# Shaping a nanobody against a halobacterial response regulator receiver protein

An exposed leucine with aspartates for neighbors is the most distinctive residue of this site on a response regulator receiver protein from Halobacteria. A nanobody landing here meets both nonpolar helix surface and plenty of negative charge. All structures below are models, and every effect on binding is an estimate that no experiment has checked.

Target sequence: MTAEIVIAEDDETTREVVEFNLTDNGWDVVAFTDGDACWEHLGSRTSDPPDLVVLDVMMPELDGISVLERIRDHDALVDLPVVMLTSRNREEDIVQALDAGADDFVAKPFSEAELVGRIEVVLDAV

Starting nanobody: QVQLVESGGGLVQAGGSLRLSCAASGFKRAFAPYGWYRQAPGKQRELVAAIVGVGITLYADFVKGRFTISRGNAKNTVYLQMNSLSVEDTAVYYCATGNGRISDDGSPDYWGQGTQVTVSS

Folding the sequences together gives this model.
């Protein structure tokens, strides 16, 4: 079985780049444009969750940190690997996201090698 | 049942070094967050160092480059390398982790029993 990755990213260009890079690496990808849609999807499949979630920090309706907090508070999803996408590179903001329960982060702009490599490390750690 | 066991404490001369170890069991997260805390007699418990995510580290100001937190090769093992110790570093050192925030004051879900570090002048 190939790994399945859920992504949530509101910027169309970024979302298409992430989908392409992950699909090109051989992963199945399901993409959402906001945190509410992403959270509804995760909630509908708690008995068959994805292998990893990629969340942009800044999204309309429900932001990425809020989705992450819900994942970590949900008994069936609490162990789900999460990688955050951030446009900020202030150490305090990165530490805040990781302290909220993220496994890693990728700063925008990113290369395919950086994105895929960080996801591979998190997937292999499980 | 998450359990944390610290080791490596002891008596050391000022200027010396110690390496504290924390072994955690029962925790399933890929990269569980860990914090080292300390409590000296008559003082509040305070964060010393934290490691979150794959390997982002955070240190209290009083560490001043003397200590290093790291993850071990074995799953759920964390170290605190302490160099250039002074009598002000004398305290009980605790390892802590949780599903939520690790750097919040008093917030980690799980704590070890602590290991005594005593620095003599």
């Amino acid at each position: 079985m190939t790994a399945e990755i859920v992504i949530a990213e509101d910027d169309e260009t970024t979302r298409e780049v992430v989908e392409f890079n992950l699909t090109d690496n051989g992963w199945d990808v399901v993409a959402f444009t906001d945190g509410d849609a992403c959270w509804e999807h995760l909630g509908s499949r708690t008995s068959d969750p994805p292998d990893l979630v990629v969340l942009d920090v800044m999204m309309p309706e429900l932001d990425g940190i809020s989705v992450l907090e819900r994942i970590r508070d949900h008994d069936a999803l609490v162990d789900l690997p999460v990688v955050m996408l951030t446009s900020r590179n202030r150490e305090e903001d990165i530490v805040q996201a990781l302290d909220a329960g993220a496994d890693d982060f990728v700063a925008k702009p990113f290369s395919e090698a950086e994105l895929v490599g960080r996801i591979e490390v998190v997937l292999d750690a499980v | 049942q998450v359990q944390l066991v610290e080791s490596g404490g002891g008596l050391v001369q000022a200027g010396g070094s110690l390496r504290l170890s924390c072994a955690a069991s029962g925790f399933k997260r890929a990269f569980a967050p860990y914090g080292w805390y300390r409590q000296a007699p008559g003082k509040q418990r305070e964060l010393v160092a934290a490691i979150v995510g794959v390997g982002i580290t955070l240190y209290a100001d009083f560490v001043k480059g003397r200590f290093t937190i790291s993850r071990g090769n074995a799953k759920n093992t964390v170290y605190l390398q302490m160099n250039s110790l002074s009598v002000e570093d004398t305290a009980v050192y605790y390892c802590a982790t949780g599903n939520g925030r690790i750097s919040d004051d008093g917030s980690p879900d799980y704590w070890g029993q602590g290991t005594q570090v005593t620095v003599s002048s």

Numbering is sequential along each chain and follows no antibody scheme. Initially, CDR1 reaches target Asp103 and the C-terminal helix, CDR2 covers target Leu98, and CDR3 gathers around target Asp99. Each step modifies the template, meaning the best design so far, and all substitutions are in the nanobody.

## Step 1: p.Phe31Tyr + p.Gly53Met

This pair is predicted to weaken binding. In the template, Phe31 of CDR1 rests on target Val121, Val122 and Ala125, while Gly53 of CDR2 grazes target Leu98, Ala102 and Asp103. The variant cannot be placed reliably, so its contacts are unknown. A hydroxyl may suit the nonpolar patch poorly, or methionine may lack room.

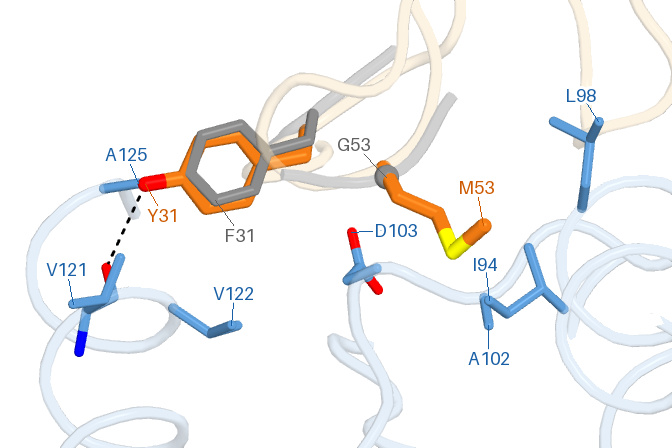
p.Phe31Tyr + p.Gly53Met near target Leu98, Asp103 and Val122, with old side chains gray, new ones orange and target residues blue. In every panel, a dashed line is a polar contact in that particular model; only those that persist from model to model count as bonds in the text.

## Step 2: p.Phe31His + p.Arg101Ser

Predicted binding weakens with these substitutions. Histidine offers a more polar ring to the target valines, and serine cannot reproduce the salt bridge from CDR3's Arg101 to target Glu69. Either could matter, but there is no dependable model of the complex. The starting design remains the template.

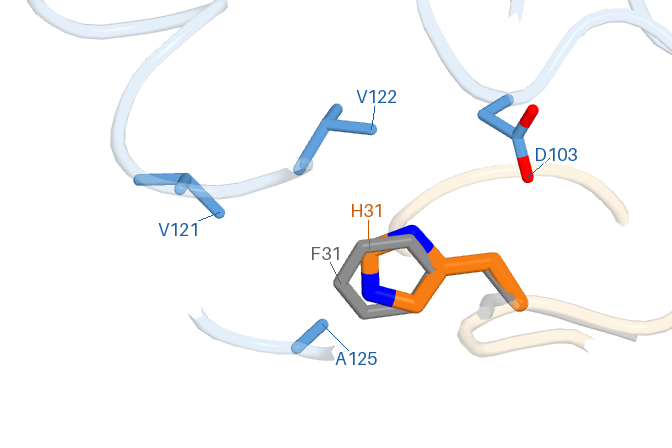
p.Phe31His beside target Asp103, Val121, Val122 and Ala125.

## Step 3: p.Phe31Leu + p.Val52Leu + p.Asn99His

Together, these are predicted to strengthen binding. Leu31 keeps target Val122 and Ala125 and trades target Val121 for Asp103. In CDR2, the longer Leu52 retains target Leu98 and also reaches Asp99. In CDR3, His99 adds target Arg72 to the existing contact with Val78. Binder Asp104 also no longer sits close to the like-charged target Asp99.

Broader packing plausibly helps, although no single substitution can take the credit. All three enter the template.

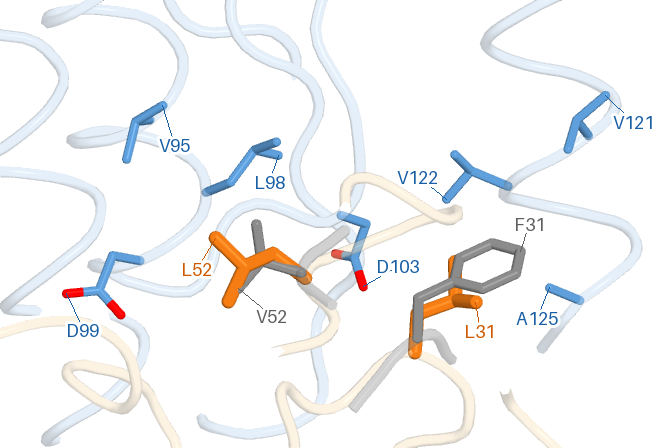
p.Phe31Leu + p.Val52Leu with target Leu98, Asp99, Val122 and Ala125.

## Step 4: p.Lys28Asp + p.Leu31Tyr + p.Arg101Gln

This combination is predicted to weaken binding sharply. In the template, Lys28 of CDR1 brushes target Asp79, and Arg101 now makes a backbone hydrogen bond with target Asp99. The variant's placement is uncertain. Asp28 could be repelled by the acidic surface, and tyrosine again brings a hydroxyl to a largely nonpolar patch.

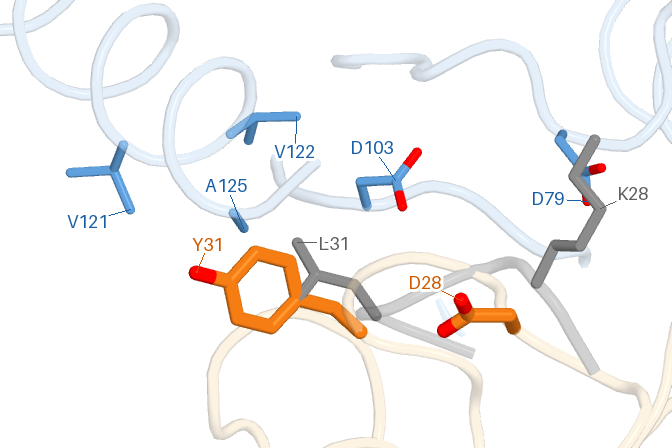
p.Leu31Tyr + p.Lys28Asp, overlaid on the template's pose, near target Asp79, Val122 and Ala125.

## Step 5: p.Leu52Gly + p.Gly53Asp + p.Asp104Gly

Much weaker binding is predicted for this set, and no convincing complex emerges. Gly52 lacks the side chain that covers target Leu98 and Asp99, while Asp53 would put a carboxylate near target Asp103. Binder Asp104 only skims target Asp99, so removing that charge probably offers little compensation.

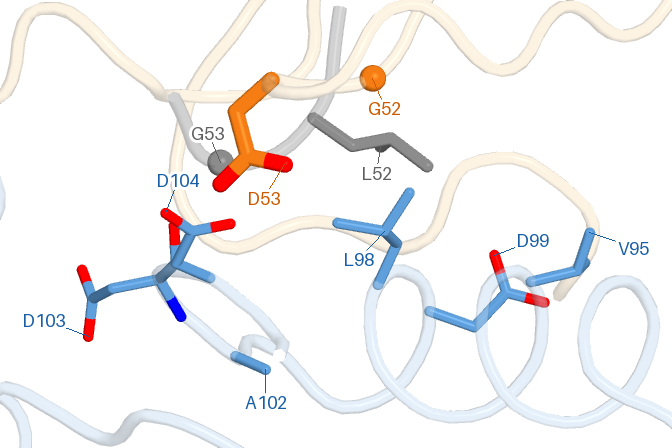
p.Gly53Asp + p.Leu52Gly beside target Leu98, Asp99 and Asp103.

## Step 6: p.Leu31Asn + p.Leu52Asn + p.Ser103Asn

The three asparagines are predicted to weaken binding greatly. Asparagine is near leucine in size, but its amide is costly to bury without hydrogen-bond partners, which may spoil both leucine packing sites. Replacing Ser103 in CDR3 also removes a hydroxyl that bonds to target Asp99. The new contacts cannot be assigned.

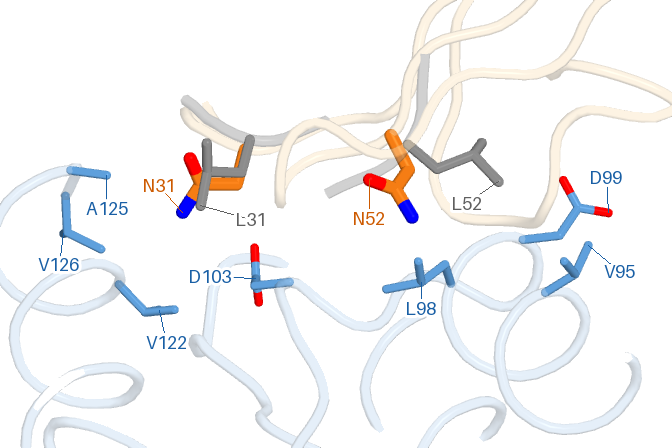
p.Leu31Asn + p.Leu52Asn, superimposed on the template's pose, with target Leu98, Asp99 and Val122.

## Step 7: p.Lys28Tyr + p.Arg29Ile

Binding is predicted to weaken substantially with this CDR1 pair. Despite lying near the positive target Arg72, the template's Arg29 forms a salt bridge with target Asp103, hydrogen-bonds to the backbone of Gly101, and leans on Arg72 and Asp79. Isoleucine can supply neither polar interaction. That is a likely cause, though the variant has no trustworthy pose and Tyr28 may contribute.

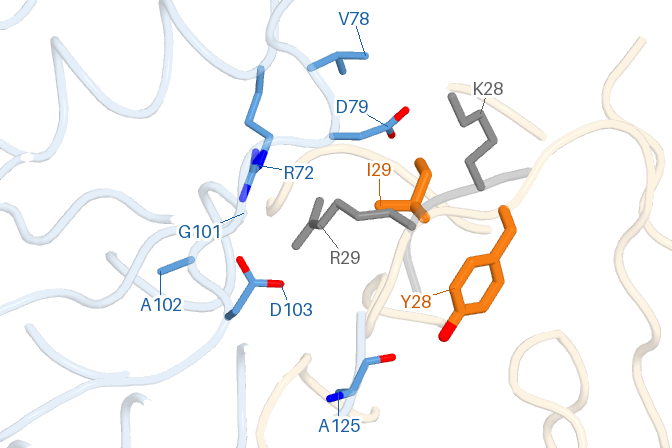
p.Arg29Ile + p.Lys28Tyr, laid onto the template's pose, near target Arg72, Asp79, Gly101 and Asp103.

## Step 8: p.Arg29Trp + p.Leu31Gly

Here the prediction is far weaker binding. Tryptophan has bulk but no charge to pair with target Asp103, and glycine leaves nothing to cover target Val122 and Ala125. CDR1 presumably loses both footholds, although the modeled complex is too uncertain to show it.

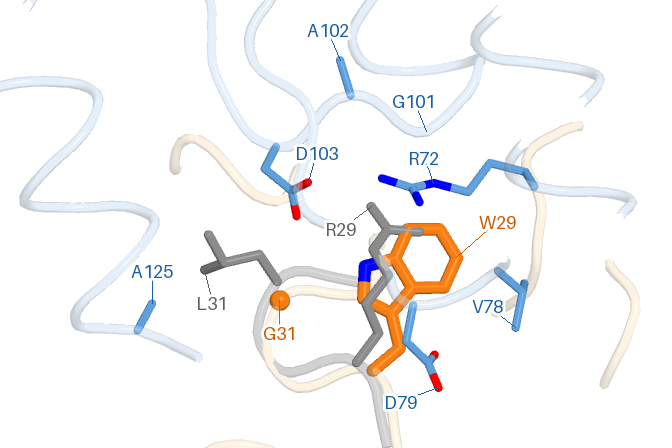
p.Arg29Trp + p.Leu31Gly, overlaid on the template's pose, with target Arg72, Asp103 and Ala125.

## Step 9: p.Leu31Ile + p.Ile56Thr

These two substitutions are predicted to weaken binding markedly, and they leave the binding geometry unresolved. Isoleucine keeps position 31 hydrophobic but branches nearer the backbone, which may fit poorly. In CDR2, threonine offers less nonpolar surface where Ile56 meets target Leu98. Their effects cannot be separated, and the step 3 design stays the template.

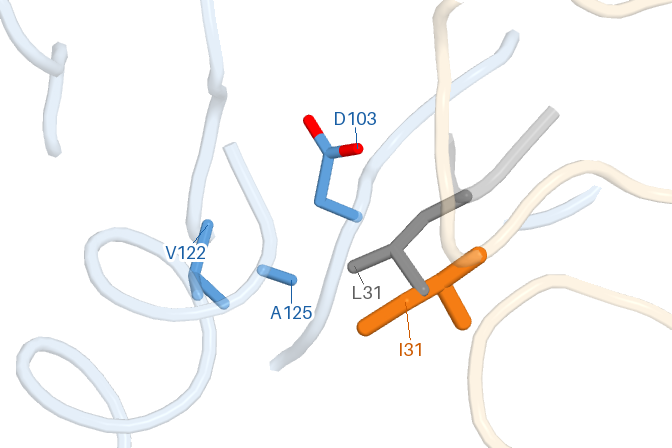
p.Leu31Ile beside target Asp103, Val122 and Ala125.

## Step 10: p.Leu31Phe + p.Arg101His

This pair is predicted to strengthen binding. The restored Phe31 keeps leucine's partners and adds target Val121. His101 preserves the backbone hydrogen bond with target Asp99, which needs no particular side chain, and settles against target Ala100. The added packing seems to outweigh the return of binder Asp104 toward target Asp99. Both substitutions are carried forward.

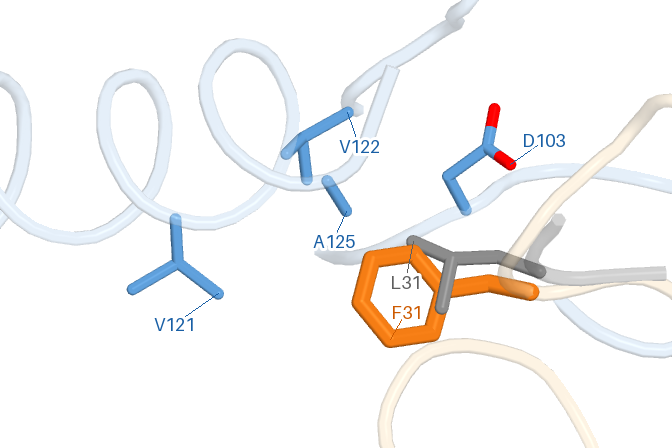
p.Leu31Phe with target Asp103, Val121, Val122 and Ala125.

## Step 11: p.Ala30Val + p.Ile102Glu + p.Ser103Val

Weaker binding is predicted for this trio. Val30 in CDR1 touches target Val122 as well as alanine's partner Ala125. However, Ile102 and Ser103 both hydrogen-bond to target Asp99, and neither replacement holds a steady contact. Repulsion between Glu102 and that aspartate may shift the loop.

His101 gains packing against target Asp99, but Lys28, Phe31 and Leu58 lose their respective contacts with target Asp79, Ala125 and Val95. The template is unchanged.

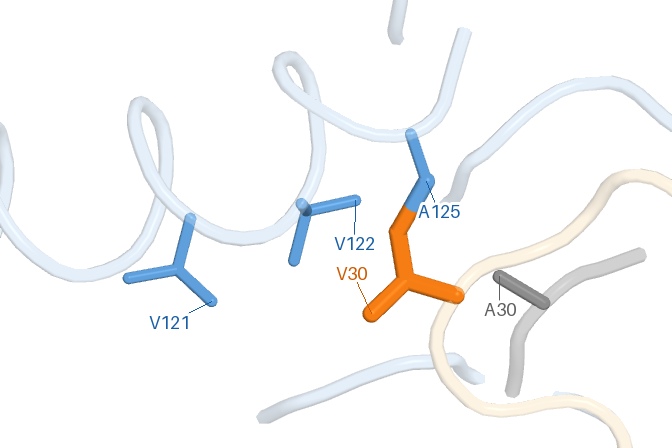
p.Ala30Val near target Val121, Val122 and Ala125.

## Step 12: p.Val54Tyr + p.His99Leu

The two changes are predicted to weaken binding severely. Val54 in CDR2 pairs its backbone with that of target Asp103 and lies against target Asp104, a close approach that tyrosine might obstruct. Leucine may also be a poor stand-in for the His99 ring beside target Arg72 and Val78. Without a credible pose, both ideas remain conjecture.

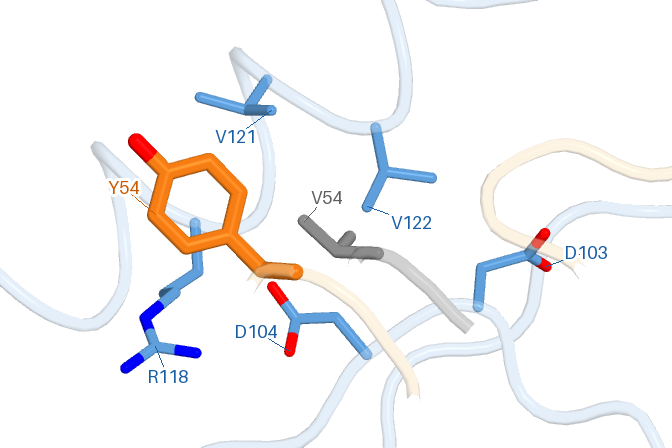
p.Val54Tyr among target Asp103, Asp104, Arg118 and Val121.

## Step 13: p.Arg29Lys + p.Leu52Ile + p.Leu58Ile

Predicted binding weakens greatly with these substitutions. Lys29 retains the salt bridge to target Asp103 and the hydrogen bond to Gly101, but loses arginine's packing against target Arg72 and Asp79. Ile52 holds target Leu98 and releases Asp99, while Ile58 in CDR2 still meets target Val95.

Elsewhere, Val54 loses its backbone bond to target Asp103, and Lys28 and Ala30 lose their packing. Preserving charge and hydrophobicity appears insufficient when shape changes.

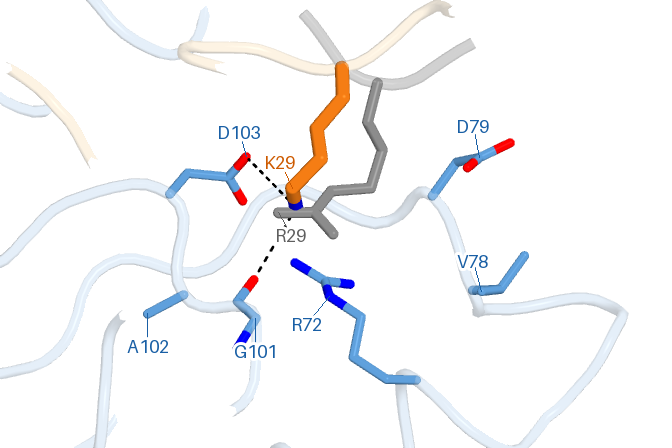
p.Arg29Lys with target Arg72, Asp79, Gly101 and Asp103.

## Step 14: p.Ile56Phe + p.Ser103Leu

Made on the step 10 template, this pair is predicted to strengthen binding greatly. Where Ile56 touches target Leu98 and Phe105, Phe56 spreads over target Glu91, Ile94, Val95 and Leu98. A broad ring is well suited to spanning successive helical turns.

Leu103 exchanges serine's hydrogen bonds to target Asp99 for packing. That aspartate gains another hydrogen bond from His101 and is no longer close to binder Asp104. Framework Lys75 also bonds to the backbone of target Ala125. The ring is a tempting explanation, but the substitutions are not tested separately. Both join the template.

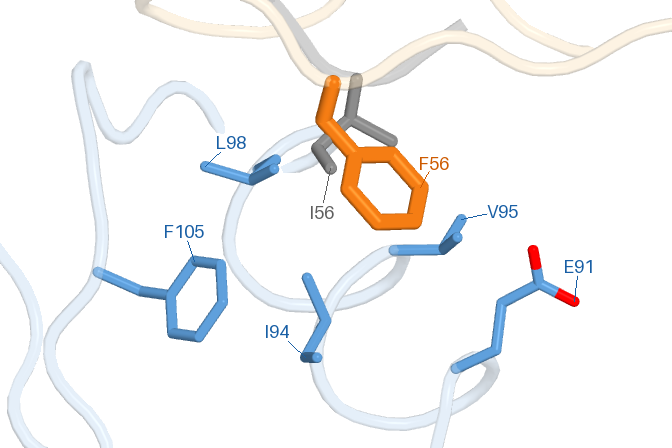
p.Ile56Phe beside target Glu91, Ile94, Val95, Leu98 and Phe105.

## Step 15: p.Phe56Asp + p.Leu58Tyr

This CDR2 pair is predicted to weaken binding. Asp56 retains only target Leu98 from the ring's partners and brings negative charge near target Asp104. Tyr58 contacts target Val95 just as leucine does, which points suspicion toward position 56. New contacts from Phe31 to target Asp103 and from the Leu103 backbone to target Asp99 apparently do not compensate, and the template stands.

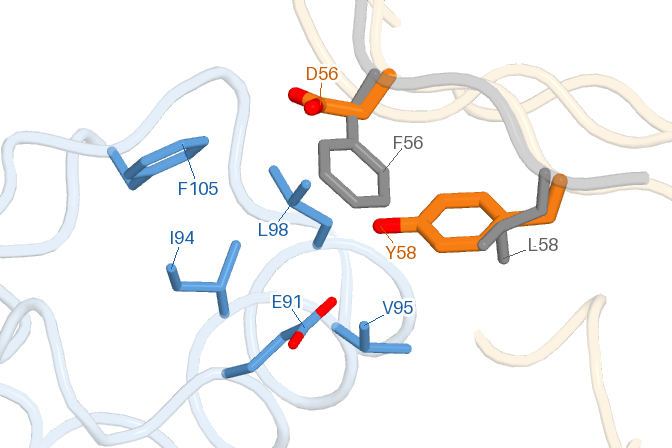
p.Phe56Asp + p.Leu58Tyr with target Glu91, Ile94, Val95 and Leu98.

## The resulting design

The best design overall comes from step 14 and is predicted to bind far more strongly than the start. It carries p.Val52Leu + p.Ile56Phe + p.Asn99His + p.Arg101His + p.Ser103Leu, with position 31 back at phenylalanine.

Final nanobody: QVQLVESGGGLVQAGGSLRLSCAASGFKRAFAPYGWYRQAPGKQRELVAAILGVGFTLYADFVKGRFTISRGNAKNTVYLQMNSLSVEDTAVYYCATGHGHILDDGSPDYWGQGTQVTVSS

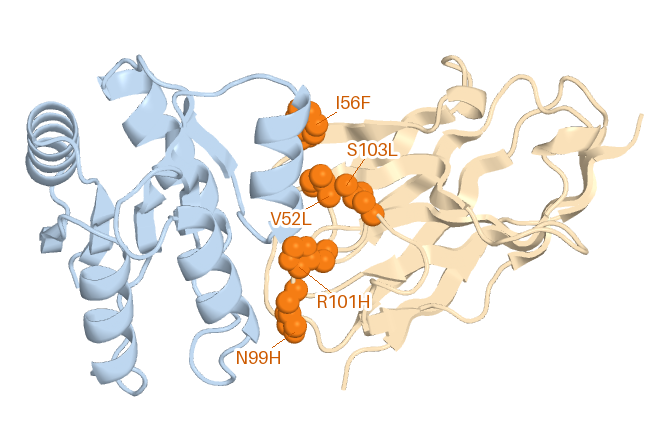
The whole final complex, with the target pale blue, the nanobody pale orange and side chains that differ from the start as orange spheres.

## What this target wants from a binder

The predictions favor hydrophobic coverage of the helix bearing target Leu98, supplied by binder Leu52, Phe56 and Leu58. In CDR1, they favor arginine at 29, which combines packing with a salt bridge to target Asp103, and phenylalanine or leucine at 31 against target Val122 and Ala125.

Backbone hydrogen bonds handle much of the acidic surface: binder Val54 pairs with target Asp103, and binder His101 and Ile102 engage target Asp99. Alongside them, binder Leu103 covers that aspartate, and the ring of binder His99 meets target Arg72 and Val78.

The predictions disfavor variants with new acidic residues at binder positions 28, 53, 56 or 102, polar residues or glycine at 31 and 52, or bulky residues at 53 and 54. Even leucine-to-isoleucine and arginine-to-lysine swaps deserve caution. Because every step combines substitutions, each of these positional preferences is an inference.